Substitutions in a nanobody directed at a carrier domain from Pseudoalteromonas luteoviolacea

The binder covers a mostly helical face of its target, in which a greasy patch of leucine, isoleucine and alanine side chains is bordered by basic residues on one side and by an acidic loop on another. The target is a carrier domain-containing protein from Pseudoalteromonas luteoviolacea, and the sequence used may be one domain of it. The binder is a nanobody, a single antibody domain that makes contact through three loops (CDR1 to CDR3) and some framework residues. All structures here are computed models, and every change in binding is a prediction, not a measurement.

Target sequence: MKDIEQTVLALCQEILNLESVSLQDDFFDIGGDSLSAIKLLSRTDALYGEDALTADALFEDGRLGAVAEFITQNQTATA
Starting binder sequence: QVQLQESGGGLVQAGGSLKLSCTASGLTISNFLMGWFRQIARKKREFVASISRRRGTTNYLDSVKGRFIISRDDAKNTLYLQMNSLKPEDTAVYYCAAFGYYYEYGSGYGLDYWGQGTQVTVSS

Predicted complex (target, then binder):
């Protein structure tokens, strides 16, 4: 869980070119758009498997903590 | 060495159909999240459709859902976009894109590739 949280933060910093982000930030409020969303999905797909994060989940709740929680739940379901 | 080459664009009347193709070389498309984007002059590239690496999970821009179908042929290393019921609003340059990620020991970088684009013009 903490590893996934740190990874999500790092990915978003890199994709959005931000100095810092927090788990309370919403991906779309801090500069995310459809292109950056696809980049995030491609990275989480590579790291955690297909559909570990979905577009629907990201648009439903873009808070970075919620993103990490969604991925965590899918890791336990696919393991 | 990586190249994505789009084809199939052109001029079509409203209500018509076109099928875009994107043939890849230097990469295997089933290892990437593949997508189509479009760009109208002076605007950001807009997501149109994507298809996941192995399961083939598709996502669509709401305004094209039900009209456009993304698909791929892994044997031909080719991505497709079937565009039906075309509207003047669909006029744009359409780009094929491949999104991947190389990851090792907690660090990584994106492997993001773009085609040159193909013009689609829908007249009323």
């Amino acid at each position: 869980m903490k590893d996934i949280e740190q990874t999500v933060l790092a990915l978003c910093q890199e994709i959005l070119n931000l100095e810092s982000v927090s788990l309370q930030d919403d991906f779309f409020d801090i500069g995310g758009d459809s292109l950056s969303a696809i980049k995030l999905l491609s990275r989480t797909d590579a790291l955690y498997g297909e559909d570990a994060l979905t577009a629907d989940a990201l648009f439903e709740d873009g808070r970075l903590g919620a993103v990490a929680e969604f991925i965590t739940q899918n890791q336990t379901a696919t393991a | 060495q990586v190249q994505l080459q789009e084809s199939g664009g052109g001029l079509v009347q409203a209500g018509g159909s076109l099928k875009l193709s994107c043939t890849a070389s230097g990469l295997t498309i089933s290892n990437f999240l593949m997508g189509w984007f479009r760009q109208i002059a002076r605007k950001k590239r807009e997501f149109v459709a994507s298809i996941s690496r192995r399961r083939g999970t598709t996502n669509y821009l709401d305004s094209v859902k039900g009209r456009f179908i993304i698909s791929r042929d892994d044997a031909k290393n080719t991505l497709y976009l079937q565009m039906n019921s075309l509207k003047p609003e669909d006029t744009a340059v359409y780009y094929c894109a491949a999104f991947g990620y190389y990851y090792e020991y907690g660090s990584g970088y994106g492997l993001d590739y773009w085609g040159q684009g193909t013009q689609v013009t829908v007249s009323s």

Both chains are numbered sequentially from their first residue, not by an antibody scheme. On the target, Leu35, Ile38 and Leu41 form the greasy centre, Lys39 and Arg43 supply positive charge, and Asp45, Glu50 and Asp51 supply negative charge. In the starting model, binder residues Leu33 (CDR1) and Phe99 (CDR3) lie over the centre, CDR2 runs along Glu50 and Asp51, and the rest of CDR3 reaches Arg43, Ala46 and Leu47. Each step below is compared with the parent sequence, meaning the best design so far.

Step 1. The substitution is R55Y, in CDR2. In the parent sequence, Arg55 makes a backbone hydrogen bond to target Glu50, rests against that residue, and forms a salt bridge with target Asp51. R55Y, applied to this binder, is predicted to yield a binder of the target about equivalent to the parent sequence, which is retained. Tyr55 keeps both contacts with Glu50 and lies against Asp51, while binder Arg53 loses its salt bridge with target Asp45. The aromatic contact with Asp51 may compensate for the lost charge pairing.

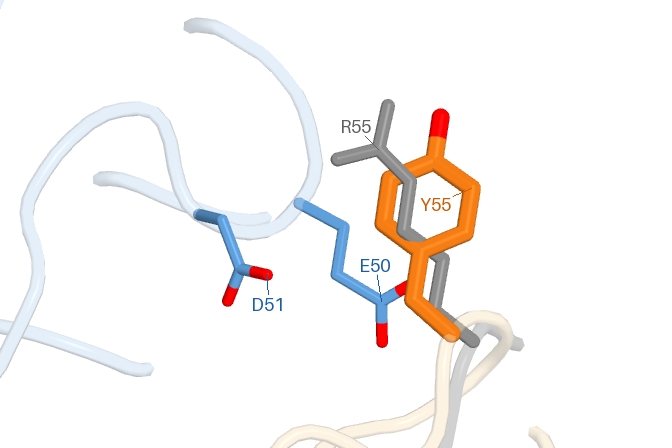
Close-up of R55Y with target residues Glu50 and Asp51; the old side chain is gray, the new one orange and the target's residues blue. In every panel, a dashed line is a polar contact in that particular model; the discussion ignores those that don't recur across predictions.

Step 2. Two CDR3 substitutions are made together, G100R/D112S. Gly100 is only in marginal contact with target Ser42 and Arg43, whereas Asp112 forms a salt bridge with Arg43. The interaction made by the G100R/D112S variant is predicted to lose a great deal of strength against the parent sequence, which stays in place. The model gives no reliable placement for the variant, so there are no new contacts to interpret. Adding a positive charge and removing a negative one beside Arg43 is probably unfavourable, but the pair does not show which substitution matters more.

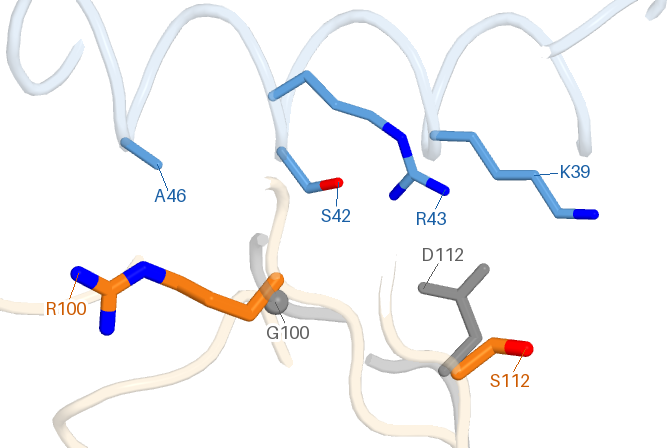
Close-up of G100R/D112S, laid onto the pose of the earlier design, with target residues Lys39, Ser42, Arg43 and Ala46.

Step 3. Two other CDR3 positions change, Y103H/G110D. Tyr103 lies against target Leu47, and Gly110 only grazes target Arg43. The binder with Y103H/G110D is predicted to outbind the parent sequence, and both substitutions are carried forward. His103 keeps the contact with Leu47, and Asp110 forms a salt bridge with Arg43, replacing the one that Asp112 made there. Phe37, Phe47 and Thr57 each gain a contact, while Arg55 loses its salt bridge with Asp51 and Phe99 its contact with Lys39. The new acid facing Arg43 is a plausible source of the gain, though this step alone cannot separate it from Y103H.

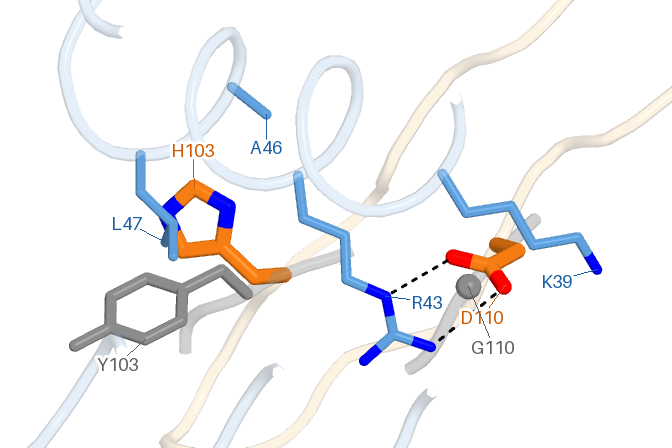
Close-up of Y103H/G110D with target residues Lys39, Arg43, Ala46 and Leu47.

Step 4. The substitution is D110S, at the position just described, with His103 left in place. Asp110 holds its salt bridge with target Arg43. D110S vs. the parent sequence (predicted binding): large advantage to the parent sequence, which is kept. Ser110 makes a hydrogen bond to Arg43 in place of the salt bridge. Elsewhere, Leu33 loses its contact with Ile38, Arg53 its backbone hydrogen bond to Glu50, and Asp112 a salt bridge with Lys39. The likely reason is that a neutral side chain pairs less well with arginine than an acid does, which supports a real role for Asp110 in step 3.

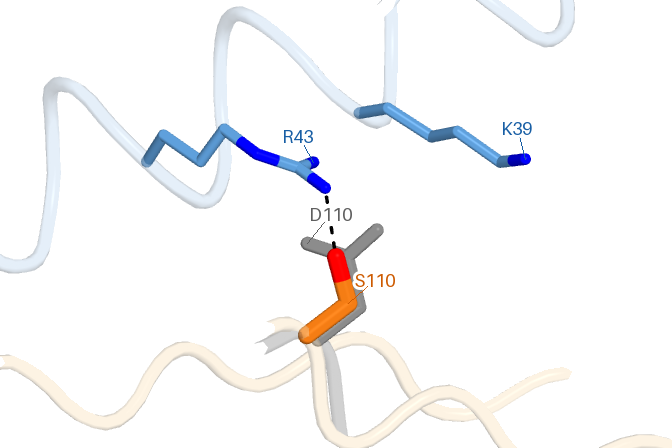
Close-up of D110S with target residues Lys39 and Arg43.

Step 5. The substitution is S50Y, in CDR2. Ser50 sits near the greasy centre but has only slight contact with target Ile38. Here is what S50Y is predicted to do to this binder: it keeps affinity about unchanged, and the parent sequence stands. Tyr50 reaches Ile38, Leu41 and Ala55, with a hydrogen bond to the backbone of Ala55, and Asn59 gains a hydrogen bond to target Asp56. In exchange, Leu33 loses its contacts with Ile38 and Ser42, and Phe37 its contact with Ile38. The larger side chain may simply be trading places with its neighbours over the same patch.

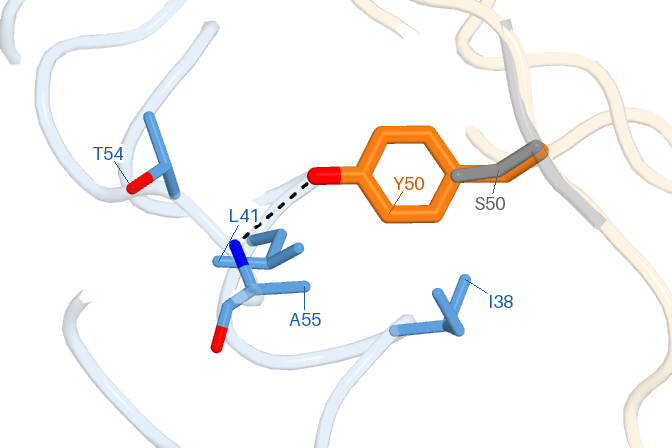
Close-up of S50Y with target residues Ile38, Leu41, Thr54 and Ala55.

Step 6. The substitution is F99D, in CDR3. Phe99 lies against target Leu35 and Ile38. Annotation for F99D: predicted to be strongly affinity-reducing; the parent sequence is unchanged. The variant has no dependable modelled position on the target. A charged side chain is probably a poor replacement for an aromatic ring over two greasy residues.

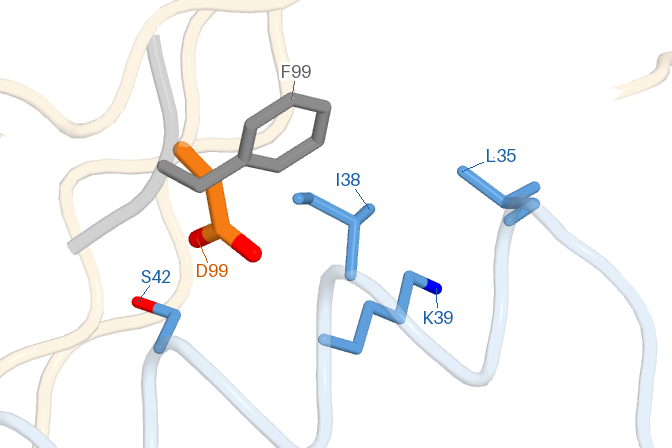
Close-up of F99D with target residues Leu35, Ile38, Lys39 and Ser42.

Step 7. The substitution is L33F, in CDR1. Leu33 touches target Ile38, Leu41 and Ser42. L33F, applied to this binder, is predicted to yield a much looser binder of the target, so Leu33 remains. Phe33 still meets Ile38 and Leu41 but not Ser42. Three contacts are lost elsewhere: the Lys44 salt bridge with target Asp33, the Phe47 backbone hydrogen bond to Ser34, and the Ser52 hydrogen bond to Glu50. The bulkier ring may disturb the surrounding fit, even though it is just as greasy.

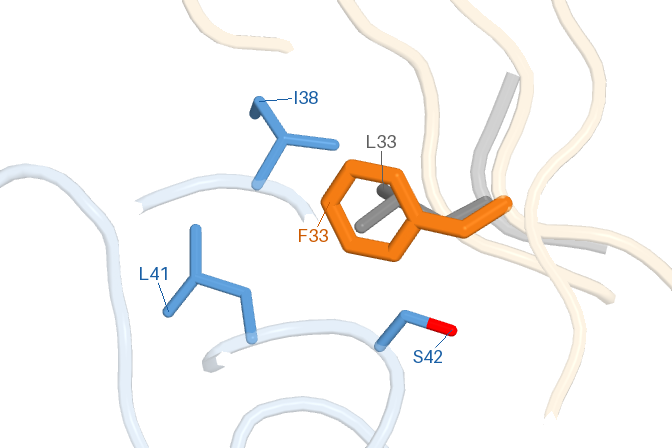
Close-up of L33F with target residues Ile38, Leu41 and Ser42.

Step 8. The substitution is S50W, at the CDR2 position examined in step 5. Ser50 again starts with only slight contact with target Ile38. The interaction made by the S50W variant is predicted to lose strength against the parent sequence, which is retained. Trp50 lies against Ile38, Leu41 and Ala55, as Tyr50 did, but without the hydrogen bond to Ala55, and Thr57 loses its contact with Asp51. Added greasy contact evidently does not guarantee a gain here, and the bulk of tryptophan may be costly.

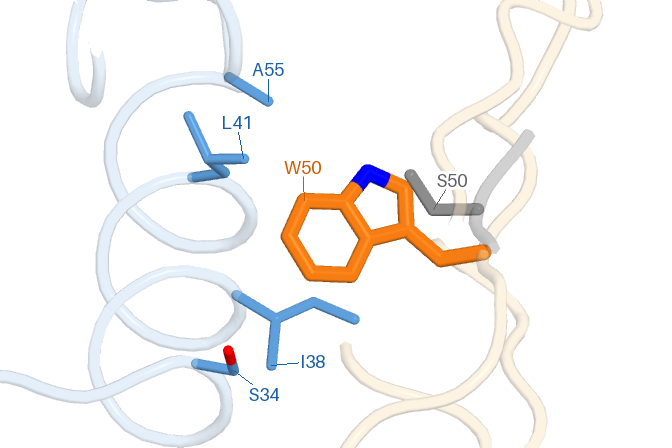
Close-up of S50W with target residues Ser34, Ile38, Leu41 and Ala55.

Step 9. The substitution is R53S, in CDR2. Arg53 rests against target Asp45, forms a salt bridge with it, and makes a backbone hydrogen bond to Glu50. The binder with R53S is predicted to outbind the parent sequence, and Ser53 is carried forward with His103 and Asp110. Ser53 keeps the backbone hydrogen bond but has no contact with Asp45, while Arg55 regains a salt bridge with Asp51. The contacts do not clearly explain why giving up one salt bridge and gaining another should help.

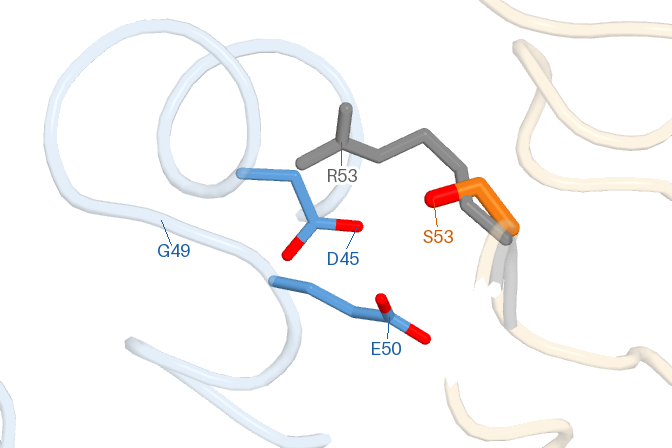
Close-up of R53S with target residues Asp45, Gly49 and Glu50.

Step 10. Two CDR3 substitutions are combined, Y101V/D110S. Tyr101 lies against target Arg43, Ala46 and Leu47, and Asp110 forms its salt bridge with Arg43. Y101V/D110S vs. the parent sequence (predicted binding): large advantage to the parent sequence, which is kept. Val101 no longer reaches Leu47, and Ser110 offers Arg43 a hydrogen bond only. His103 loses Ala46 and Leu47, and Ser53 its backbone hydrogen bond, against small gains by Phe99 and Gly108. Loss of the acid probably contributes, as in step 4, but the share due to Y101V is unknown.

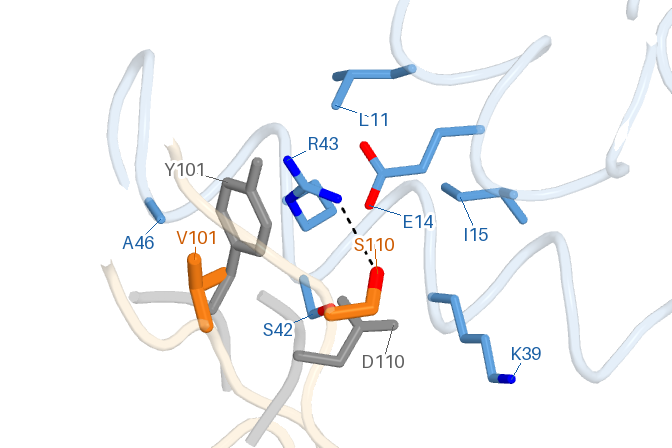
Close-up of Y101V/D110S with target residues Leu11, Glu14, Ile15, Lys39, Ser42, Arg43 and Ala46.

Step 11. The pair is S52A/Y101V, in CDR2 and CDR3. Ser52 makes a hydrogen bond to target Glu50 and rests against it; Tyr101 has the contacts given in step 10. Here is what S52A/Y101V is predicted to do to this binder: it lowers affinity greatly, and neither substitution is kept. No trustworthy pose results. Alanine cannot replace the side-chain hydrogen bond of serine, and valine is smaller than tyrosine, so either change may be responsible.

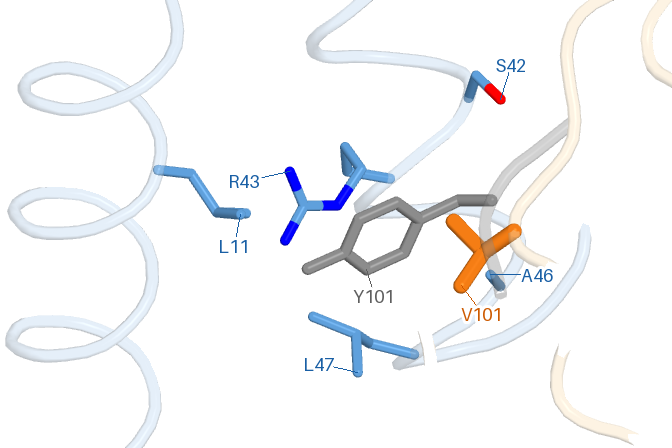
Close-up of Y101V with target residues Leu11, Ser42, Arg43, Ala46 and Leu47.

Step 12. The substitution is F99E, at the position tested in step 6. Phe99 still covers target Leu35 and Ile38. Annotation for F99E: predicted to be strongly affinity-reducing; Phe99 stays. Again the variant cannot be placed reliably. As with aspartate, a negative charge probably does not suit this greasy surface.

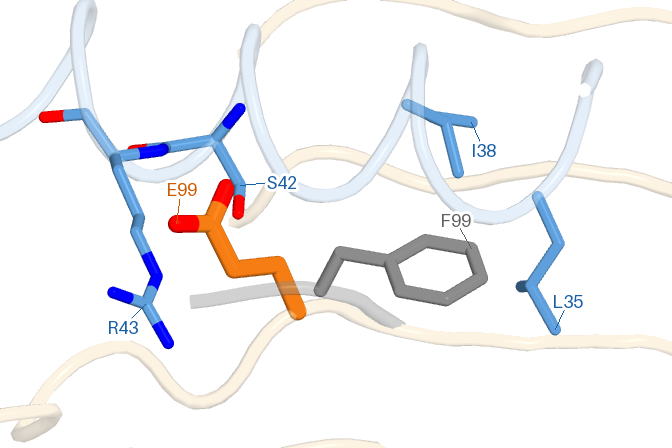
Close-up of F99E, laid onto the pose of the earlier design, with target residues Leu35, Ile38, Ser42 and Arg43.

Step 13. The pair is T57K/G108D, in CDR2 and CDR3. Thr57 makes a hydrogen bond to target Asp51 and rests against it, and Gly108 is just within reach of target Glu14. T57K/G108D, applied to this binder, is predicted to yield a looser binder of the target, and the parent sequence is retained. Lys57 touches Asp51 and Thr54 but loses the hydrogen bond, and Asp108 has no lasting contact. An acid near Glu14 may be repelled, though the two effects cannot be separated.

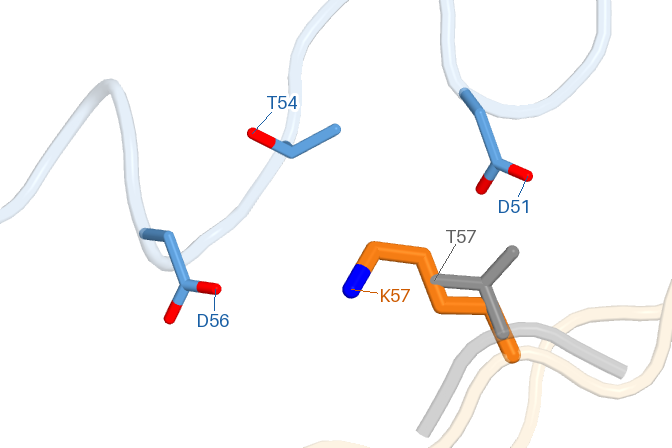
Close-up of T57K with target residues Asp51, Thr54 and Asp56.

Step 14. The substitution is S52Y, in CDR2. Ser52 has its hydrogen bond to, and contact with, target Glu50. The interaction made by the S52Y variant is predicted to lose much strength against the parent sequence, so Ser52 stays. Tyr52 lies against Asp51 instead, both Glu50 contacts disappear, and Thr57 no longer rests against Asp51. Tyrosine is probably too large to take over the role of the small serine.

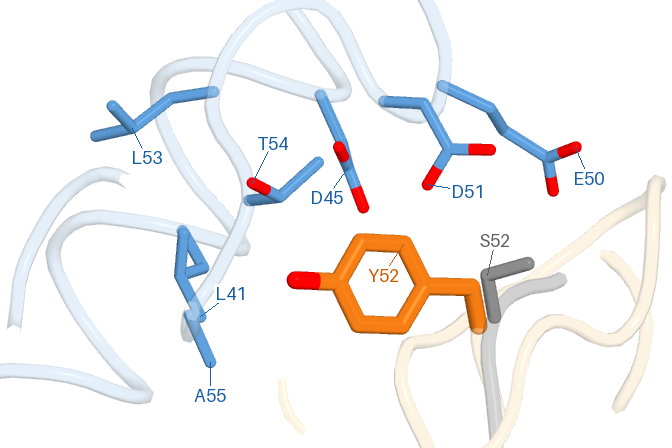
Close-up of S52Y with target residues Leu41, Asp45, Glu50, Asp51, Leu53, Thr54 and Ala55.

Step 15. The substitution is N59W, at the end of CDR2. Asn59 touches only target Ala55. The binder with N59W is predicted to outbind the parent sequence, and Trp59 is carried forward. It spreads over target Ser34, Ala37, Ile38, Ala55 and Phe59. Some contacts are given up: Leu33 with Ser42, Phe37 with Ile38, and the Arg55 salt bridge with Asp51. A large aromatic side chain likely suits this mainly greasy surface better than a small polar one.

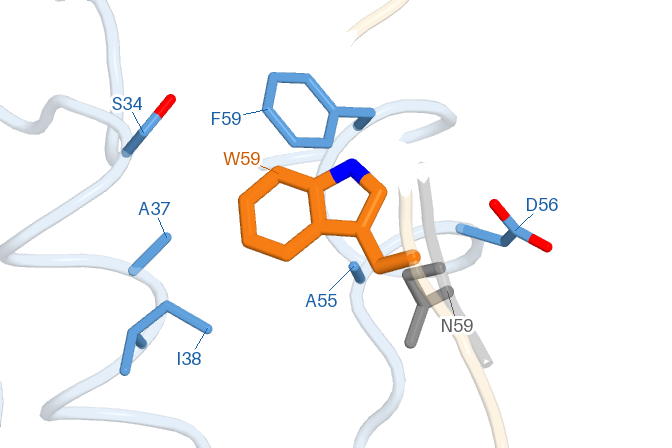
Close-up of N59W with target residues Ser34, Ala37, Ile38, Ala55, Asp56 and Phe59.

Step 16. The pair is L33F/W59N, in CDR1 and CDR2. Leu33 touches target Ile38 and Leu41, and Trp59 has the broad contacts of step 15. L33F/W59N vs. the parent sequence (predicted binding): large advantage to the parent sequence, which is unchanged. Phe33 now reaches Ile38, Leu41, Ser42 and Asp45, but Asn59 falls back to Ala55 alone, and Ser52 and Ser53 each lose a contact with Glu50. The shrunken greasy contact at position 59 probably contributes; L33F also did poorly alone in step 7, so the blame cannot be divided.

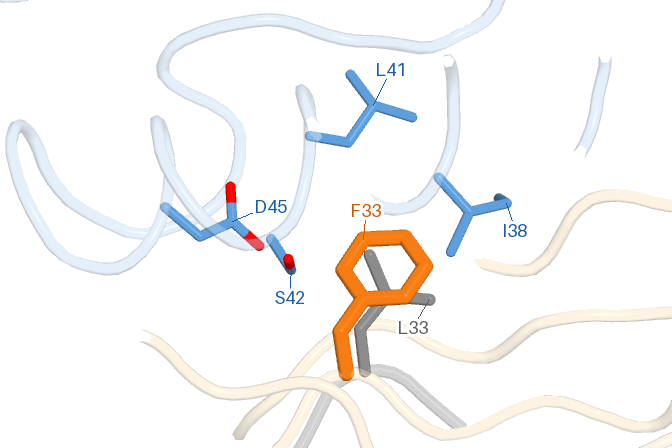
Close-up of L33F with target residues Ile38, Leu41, Ser42 and Asp45.

The best design is therefore the parent sequence from step 15, which carries R53S/N59W/Y103H/G110D relative to the start and is predicted to bind far better than it.

Final binder sequence: QVQLQESGGGLVQAGGSLKLSCTASGLTISNFLMGWFRQIARKKREFVASISSRRGTTWYLDSVKGRFIISRDDAKNTLYLQMNSLKPEDTAVYYCAAFGYYHEYGSGYDLDYWGQGTQVTVSS

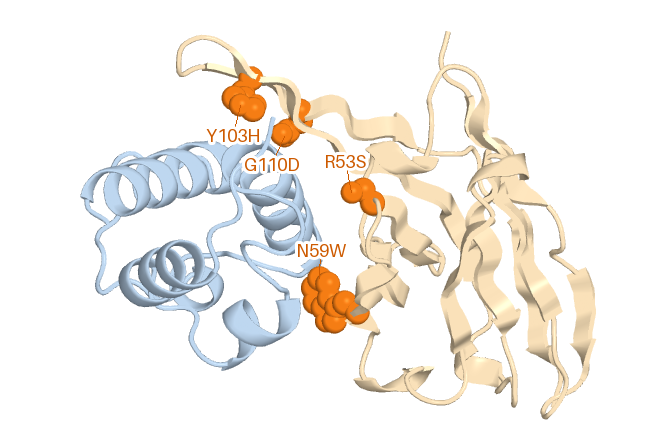
The whole final complex, with the target in pale blue, the binder in pale orange, and the side chains that differ from the start shown as orange spheres.

What this target wants from a binder, as far as the predictions show, is greasy contact at the centre and matched charge at the edges. Over Leu35 and Ile38, they favor an aromatic residue at binder position 99 and speak strongly against an acid. Position 33 favors leucine over the larger phenylalanine, and position 59 favors a broad aromatic side chain that can cover Ala37, Ile38, Ala55 and Phe59. Bulk is not welcome everywhere: at position 50, tyrosine brings no gain and tryptophan a loss.

Facing Arg43, the predictions favor an acid at position 110, with serine a poor substitute despite its hydrogen bond. Adding positive charge nearby looks unwise, although that was tried only together with the loss of Asp112. Tyr101 also seems worth keeping, but valine there was never tested alone. Beside Glu50, a small serine at position 52 is favored over tyrosine, and alanine is doubtful because it was tried only in a pair. Serine is favored over arginine at position 53, for reasons the contacts leave open, while position 55 tolerates arginine or tyrosine. The value of His103 by itself remains unresolved.